Researcher: The target is methylmalonyl-CoA decarboxylase: MHGTSEADKVLSRVENGVGWITFNNPERRNAMSLDMWARTADYLEAYAKDDKVRVVVLTGAGDKAFVSGADISKFGTERSTPEAIAQYAETTKRVNDQLYAYPKPTIAMIRGYCVGGGLGLALACDLRFCVTGSQFSVPAAKLGLGYAYPGIKRLVDTVGIAFAKEIFFTAKLFTSQQAYEMGLVNRVVPEAELAAFVDDYAQTIAGNAPLTVNSTKFIIDQSAALDPDLEKCDAMVAACFASSDYREGRSAFMEKRKPKFTGS

The starting binder is a nanobody: QVQLVESGGGLVQAGGSLRLSCAASGSLSKGRVQGWYRQAPGKQRDFLAVIAKDKKSGYADSVKGRFTISRDNAKNTAYLQMNSLKVEDTAVYYCAAFWGDFYDVFYWGQGTQVTVSS

Predicted complex (target, then binder):
């Protein structure tokens, strides 16, 4: 972990093709400030344009929560006026939408509680890995809160209609094993092994042909769309077959060696 | 859908005290955070105080020590106790409720006038 000052509430690093983003406010269960949202947006934009980053991992520091709500101690500065309140809401939405539509693979590495908005952020990622003992909830029904269509659709696309209904109707706190059984998380991993497991998984993805991985992500997402962009899907497939990576992949296979993909 | 009703405003002399109440109704009355703002003539609506359901609270520096926010969870009501009032505290006082996972959904009350005379 790099830096622990107030200014270092969201950490970044790039290593072995993996761009890491760490929410670093563990004393407050990674409660999100406006500055943290803004920094996250900046890192996501930078990683999208950085050819050395092939996969992004989001994680929370500490063992209490992935991401929790907002810190009310910041209301005087971040929500001082109606304009400031609106800006916070807009920035939060922009980051979630940016992540949901991200052009590269994304992974949520989860410890502790992953509830409400923290679960919403994790659902914006492609893959979710958690430690044994992590707990998951959407508590809207216990609060009488209406939930908008886009958030519900993302959950349905992840766990299916029946499990999405169970999660929303009960508002229960589900165990990591139950989350795995529902398809909410891809794997449950012992705490001591989580970081190494996720790093290895991310590096496996980063070692594959970027155009193929990224086109496959887009096309899979289009399979759930109400009005899929099939022309773009076809164009991305054509780009893969026209790439030097396709030729490298074929050569490496015939020569029984490991391919070296460049993303071109 | 959420109805926030402010009461307790009125005319008070400088140095006096006033207690404002904000009753929240409906299912959204159980909002996780309630707060108070004010809008003085010719100025923007500004933050004063906020209180969570667990009674943790925060204050603007300009009113810390003079104003106290509290809440009665059973009545779904937040209170603002205002002491040592000054003419500069003359404003429309608004109750707010904050909801959503990041307190990014919000509702305003209609406001109550407080006038501090010299």

Where does it sit?

Modeller: Its CDR3 reaches into a region lined by the target's Trp37, Val67, Gly69, Thr92 and Gly117. Its framework lies against target residues 75 to 85, where several binder side chains gather around Phe75 and Ile85. Numbering is sequential along each chain, not by an antibody scheme. All structures and outcomes here come from computation, not experiment. Each mutant is compared with the template, the best design up to that point.

Researcher: Going by the predictions, would I regret ordering Tyr103Arg?

Modeller: Probably; predicted binding gets much worse. The binder's Tyr103, in CDR3, rests against the target's Ala70 and Phe75. With arginine there is no reliable model of the complex. A positive charge near the target's Arg79 may be unwelcome, but that is an inference.

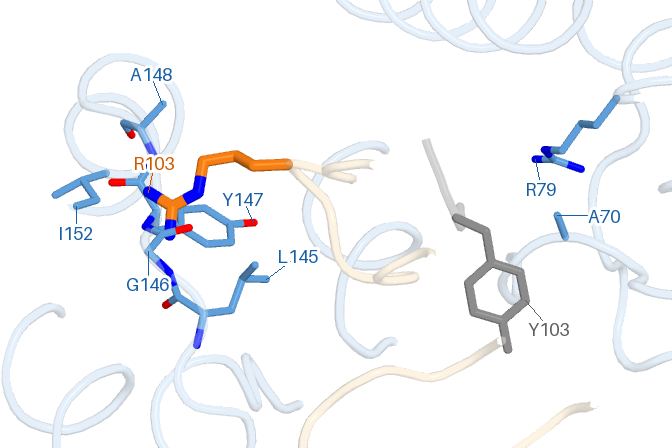
Tyr103Arg laid onto the template's pose near target Ala70, Arg79 and Tyr147, with the old side chain gray, the new one orange and target residues blue. The close-ups each come from a single predicted structure, whose polar contacts are dashed; the text counts only contacts that most of the models share.

Researcher: After Tyr103Val, does predicted binding go down?

Modeller: Yes, it goes down, though less than with arginine. Again the binder cannot be placed with confidence. Valine is nonpolar, so a greasy side chain alone seems insufficient here; its branching next to the backbone may suit the loop poorly.

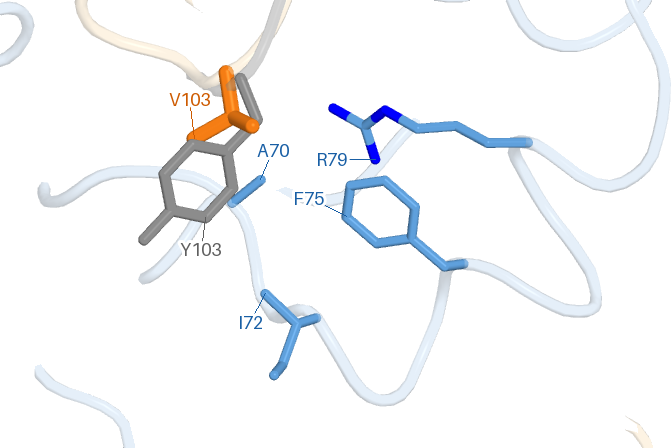
Tyr103Val with target Ala70, Ile72, Phe75 and Arg79.

Researcher: Does the Ser57Met mutant retain less predicted affinity than the template?

Modeller: No, it retains about the same. This CDR2 position only grazes the target's Ile72, whether it holds serine or methionine. The longer side chain finds nothing more to hold, and the template stays as it is.

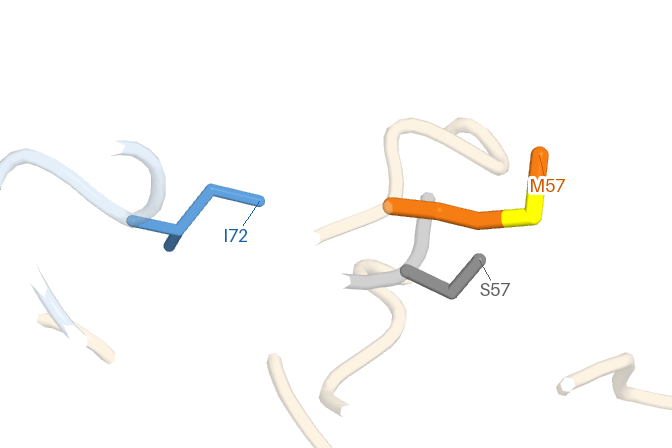
Ser57Met with target Ile72.

Researcher: Is Phe102Gln a substitution I'd regret?

Modeller: Not really; predicted binding is about unchanged. In CDR3, Phe102 contacts the target's Trp37, Val67, Gly69, Thr92 and Gly117, and its backbone hydrogen-bonds to Arg79. Glutamine keeps only Thr92 and Gly117, but adds a hydrogen bond to the Gly117 backbone. That polar bond may offset the lost packing. The template keeps phenylalanine.

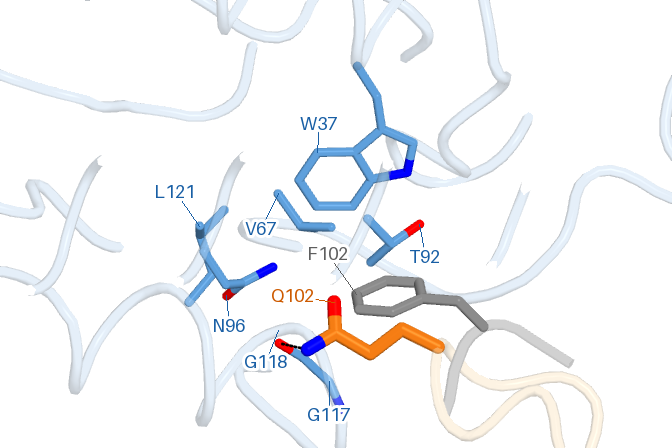
Phe102Gln with target Trp37, Val67, Thr92 and Gly117.

Researcher: Does modelled binding fall with Asp101Lys?

Modeller: Yes, it falls. The CDR3 aspartate lies against the target's Gly116 and Gly117 and hydrogen-bonds to the Gly117 backbone. The lysine mutant has no dependable placement. A short carboxylate can accept a bond from a backbone amide, which a long, positive side chain cannot, and that plausibly explains the loss.

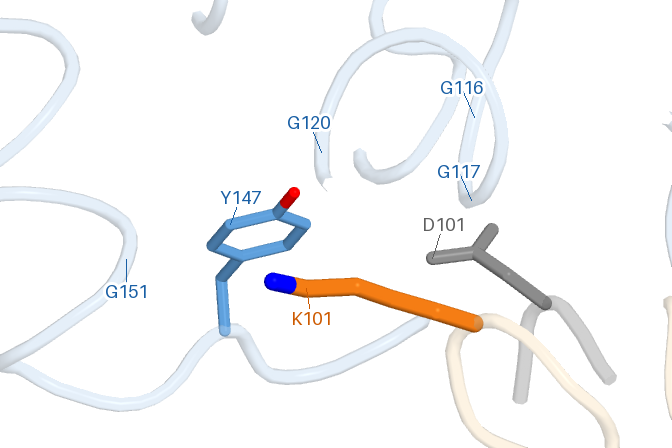
Asp101Lys with target Gly116, Gly117 and Tyr147.

Researcher: Is Val33Ile/Lys56Glu expected to have less affinity than the template?

Modeller: No, it is expected to have more, and it becomes the template. In CDR1, Ile33 touches the target's Phe75, as valine does. In CDR2, Lys56 only brushes the target's Ile72, whereas glutamate settles against it and forms a salt bridge with the target's Arg28. The charge pairing is an attractive explanation, but the substitutions come together, so neither can be credited alone.

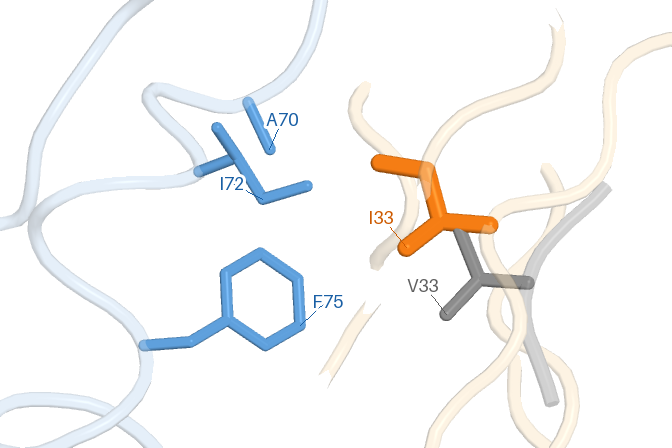
Val33Ile with target Ala70, Ile72 and Phe75.

Researcher: Would I regret ordering Trp99Val?

Modeller: No, it improves predicted binding and joins the template. Trp99, in CDR3, leans on the target's Leu143 and Leu145, while valine makes no lasting contact. However, the binder's Ser29 and the backbone of its Lys30 now hydrogen-bond to the backbone of target Leu143. Removing the bulky ring seems to let CDR1 approach that loop.

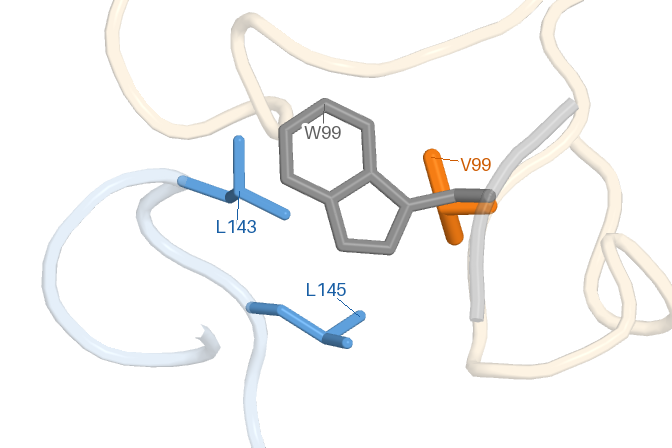
Trp99Val with target Leu143 and Leu145.

Researcher: With Tyr103Gly, does predicted binding drop?

Modeller: No, it stays about level. In this template, Tyr103 touches the target's Gly69 and Ala70, and its backbone hydrogen-bonds to Arg79. Glycine gives up the packing but keeps that bond, while the binder's Phe102 loses contact with target Thr92. The ring appears dispensable here, so the earlier losses may reflect what arginine and valine introduce. Tyrosine stays in the template.

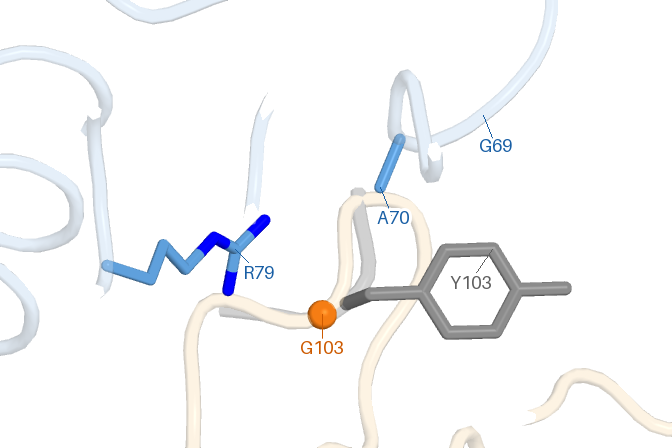
Tyr103Gly with target Gly69, Ala70 and Arg79.

Researcher: Does Leu28Lys retain less computed affinity than the template?

Modeller: Yes, far less. The binder's Leu28, in CDR1, has no persistent target contact. Lysine lies along the target's Ala141 to Gly144 and hydrogen-bonds to the Ala141 backbone. The binder's Arg32 and Val99 also reach target Leu143, and its Gly100 bonds to target Ala70. But the bonds from binder Ser29 and Lys30 to Leu143 disappear, as does the contact of Ile33 with target Phe75. The interface seems to rearrange, with the new contacts failing to repay the old.

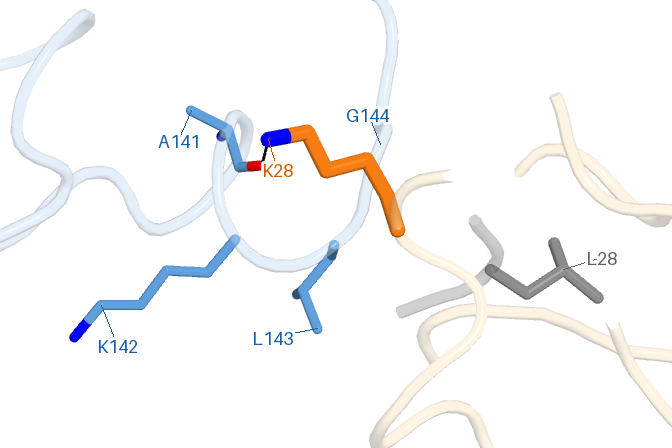
Leu28Lys, with the old binder laid onto the new pose, beside target Ala141, Lys142, Leu143 and Gly144.

Researcher: Is Glu56Tyr an order I'd regret?

Modeller: Probably; predicted binding is much worse. Glutamate pairs with the target's Arg28 and touches Ile72, whereas the tyrosine mutant yields no trustworthy arrangement. A neutral ring cannot form that salt bridge, which suggests the negative charge matters.

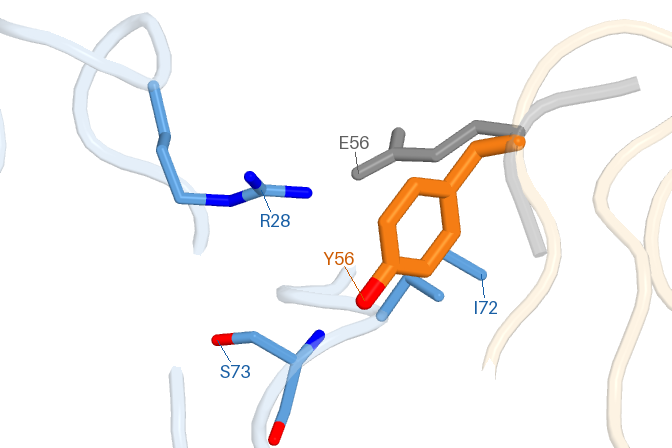
Glu56Tyr laid onto the template's pose near target Arg28, Ile72 and Ser73.

Researcher: After Phe98Gln, does predicted binding weaken?

Modeller: Yes, it weakens. Phe98, in CDR3, sits against the target's Phe75 and Ile85. Glutamine trades both for a hydrogen bond to target Arg79. The binder's Phe106 picks up Phe75 and its Lys30 touches target Leu143, but the CDR1 hydrogen bonds to Leu143 go, along with one from binder Asp101 to target Tyr147. A polar amide seems a poor replacement for a ring in this nonpolar cluster.

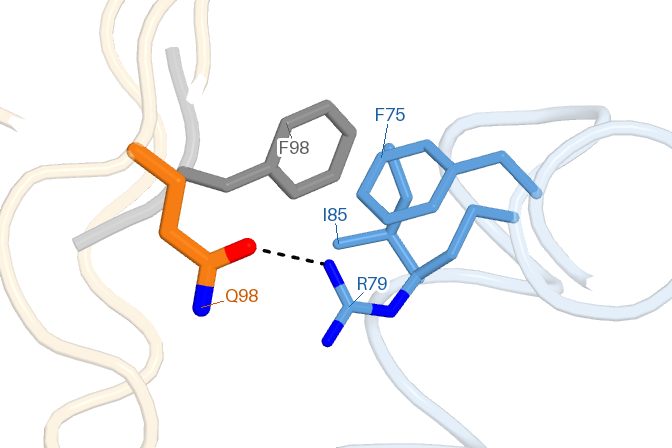
Phe98Gln with target Phe75, Arg79 and Ile85.

Researcher: Does the Tyr103Thr mutant hold less predicted affinity than the template?

Modeller: Yes, it holds less. Threonine keeps the contact with target Ala70 and the backbone bond to Arg79, and even adds a side-chain bond to Arg79. Yet it loses target Gly69, the CDR1 bonds to target Leu143 vanish, and binder Phe102 leaves target Met32. Threonine branches beside the backbone, like valine, so that shape may disturb CDR3 in a way tyrosine and glycine do not.

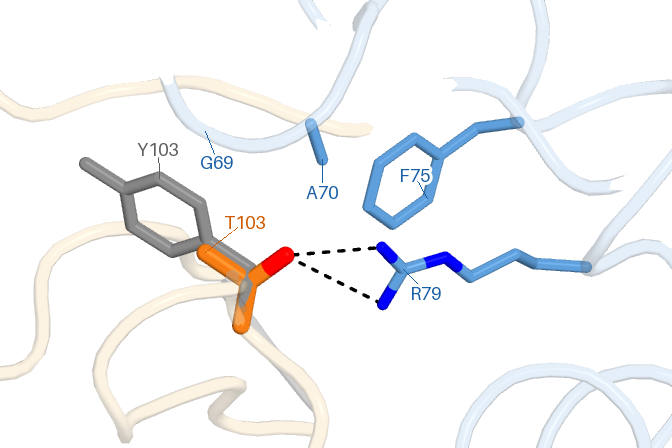
Tyr103Thr with target Gly69, Ala70, Phe75 and Arg79.

Researcher: Would I regret Gly58Phe?

Modeller: No, predicted binding improves, and this mutant becomes the template. Glycine at this CDR2 position hardly reaches the target's Ile72. Phenylalanine covers both Ile72 and Ser73, probably burying surface that glycine leaves open. Methionine at neighbouring position 57 gains nothing, so where the bulk points appears to matter.

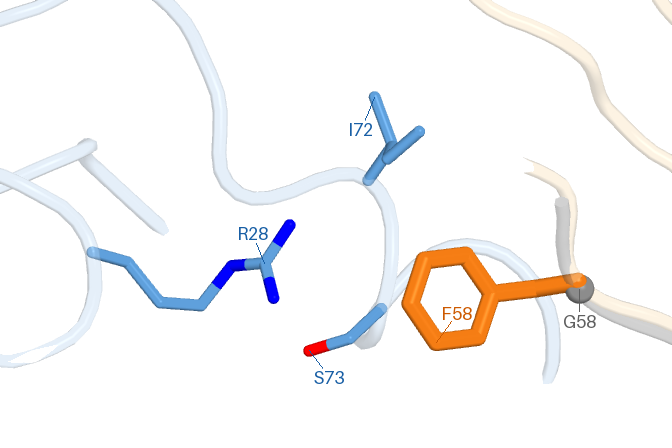
Gly58Phe with target Arg28, Ile72 and Ser73.

Researcher: Does modelled binding go down with Phe98Leu?

Modeller: Yes, it goes down sharply. Leucine still touches the target's Phe75 but no longer Ile85. Binder Lys30 loses its backbone bond to target Leu143, and binder Asp101 and Phe102 lose their packing against target Tyr147 and Met32, respectively. Since both leucine and glutamine fall short, the position seems to need the ring's size and shape, beyond being nonpolar.

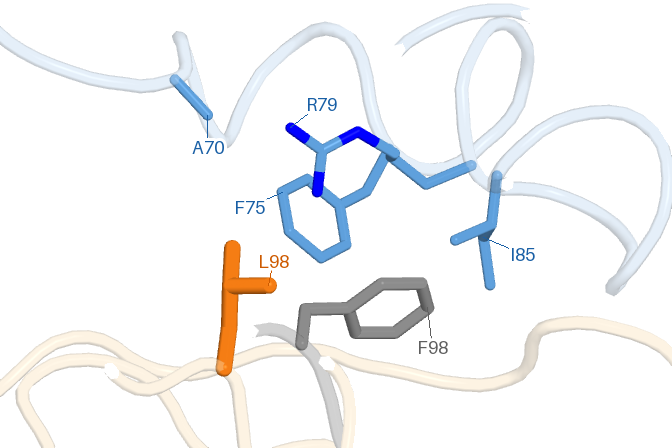
Phe98Leu with target Phe75, Arg79 and Ile85.

Researcher: Does Glu56Ala/Tyr103Gly retain less predicted affinity than the template?

Modeller: Yes, much less, and its position on the target is uncertain. Alanine cannot pair with the target's Arg28, and glycine lacks the ring that touches target Gly69 and Ala70. Tyr103Gly alone is about neutral on an earlier template, so suspicion falls on Glu56Ala, though a combined effect remains possible.

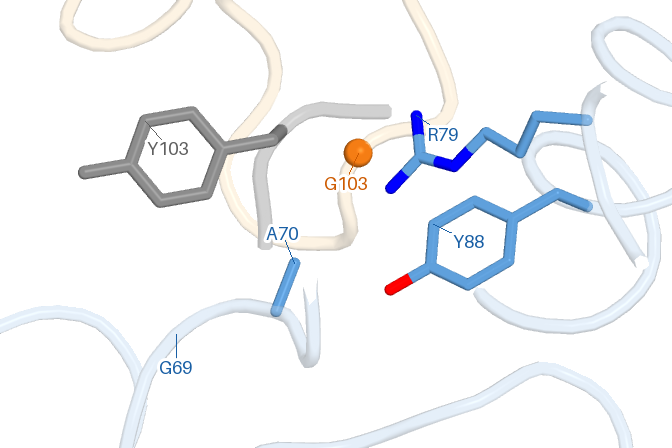
Tyr103Gly laid onto the template's pose near target Gly69, Ala70, Arg79 and Tyr88.

Researcher: Is Glu56Arg something I'd regret ordering?

Modeller: Probably; predicted binding is far worse. The salt bridge to target Arg28 is gone, and the new arginine only skims target Ile72. Binder Val50 gains contact with Ile72, but CDR3 shifts: the Phe102 backbone bonds to target Arg79 instead of Tyr88, Phe102 loses target Thr92, and Tyr103 loses target Gly69. Like charges may repel, although the tyrosine and alanine mutants suggest that losing the acid is costly in itself.

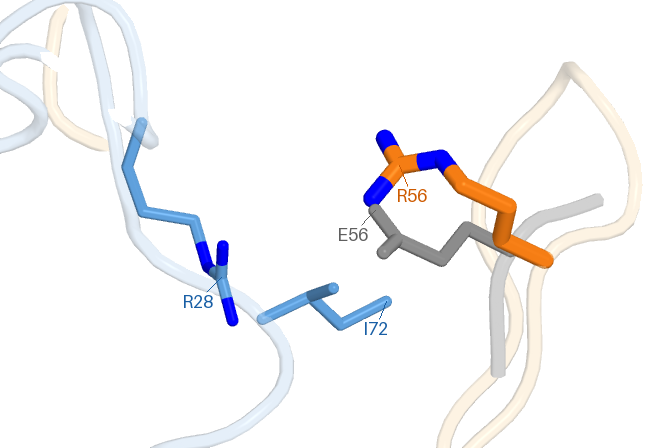
Glu56Arg with target Arg28 and Ile72.

Researcher: Which design comes out best overall?

Modeller: The one carrying Val33Ile/Lys56Glu/Gly58Phe/Trp99Val. Its interface is modelled with confidence, and its predicted binding is far better than the starting nanobody's.

Its sequence is: QVQLVESGGGLVQAGGSLRLSCAASGSLSKGRIQGWYRQAPGKQRDFLAVIAKDKESFYADSVKGRFTISRDNAKNTAYLQMNSLKVEDTAVYYCAAFVGDFYDVFYWGQGTQVTVSS

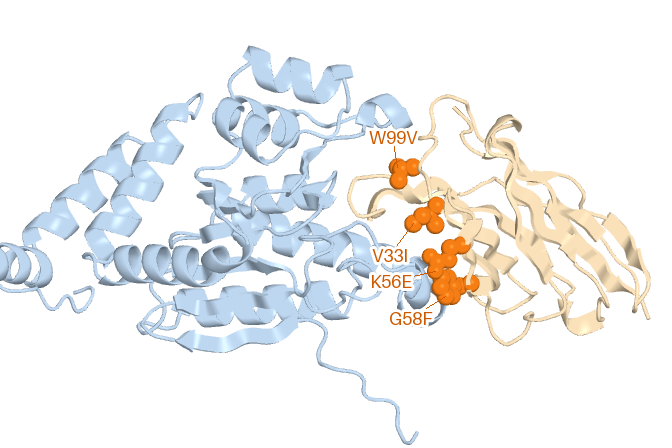
The whole final complex, with the target pale blue, the binder pale orange and the side chains that differ from the start as orange spheres.

Researcher: What does this target want from a binder?

Modeller: The predictions favor a nonpolar cover over the target's Ile72, Phe75 and Ile85. That means phenylalanine at binder positions 58 and 98, accompanied by Ile33 and by Tyr37, Phe47, Val50, Phe106 and Trp108, although those last five are never varied. They also favor glutamate at binder position 56, facing target Arg28, and aspartate at 101, beside target Gly117 and Tyr147. Valine is preferred to tryptophan at 99, apparently leaving room for binder Ser29 and Lys30 to bond with the backbone of target Leu143.

Some positions are more forgiving: binder 57 accepts methionine, 102 accepts glutamine and 103 accepts glycine, each without predicted gain. The predictions argue against lysine at binder 28 or 101, arginine or branched valine and threonine at 103, smaller replacements for the ring at 98, and giving up the acid at 56.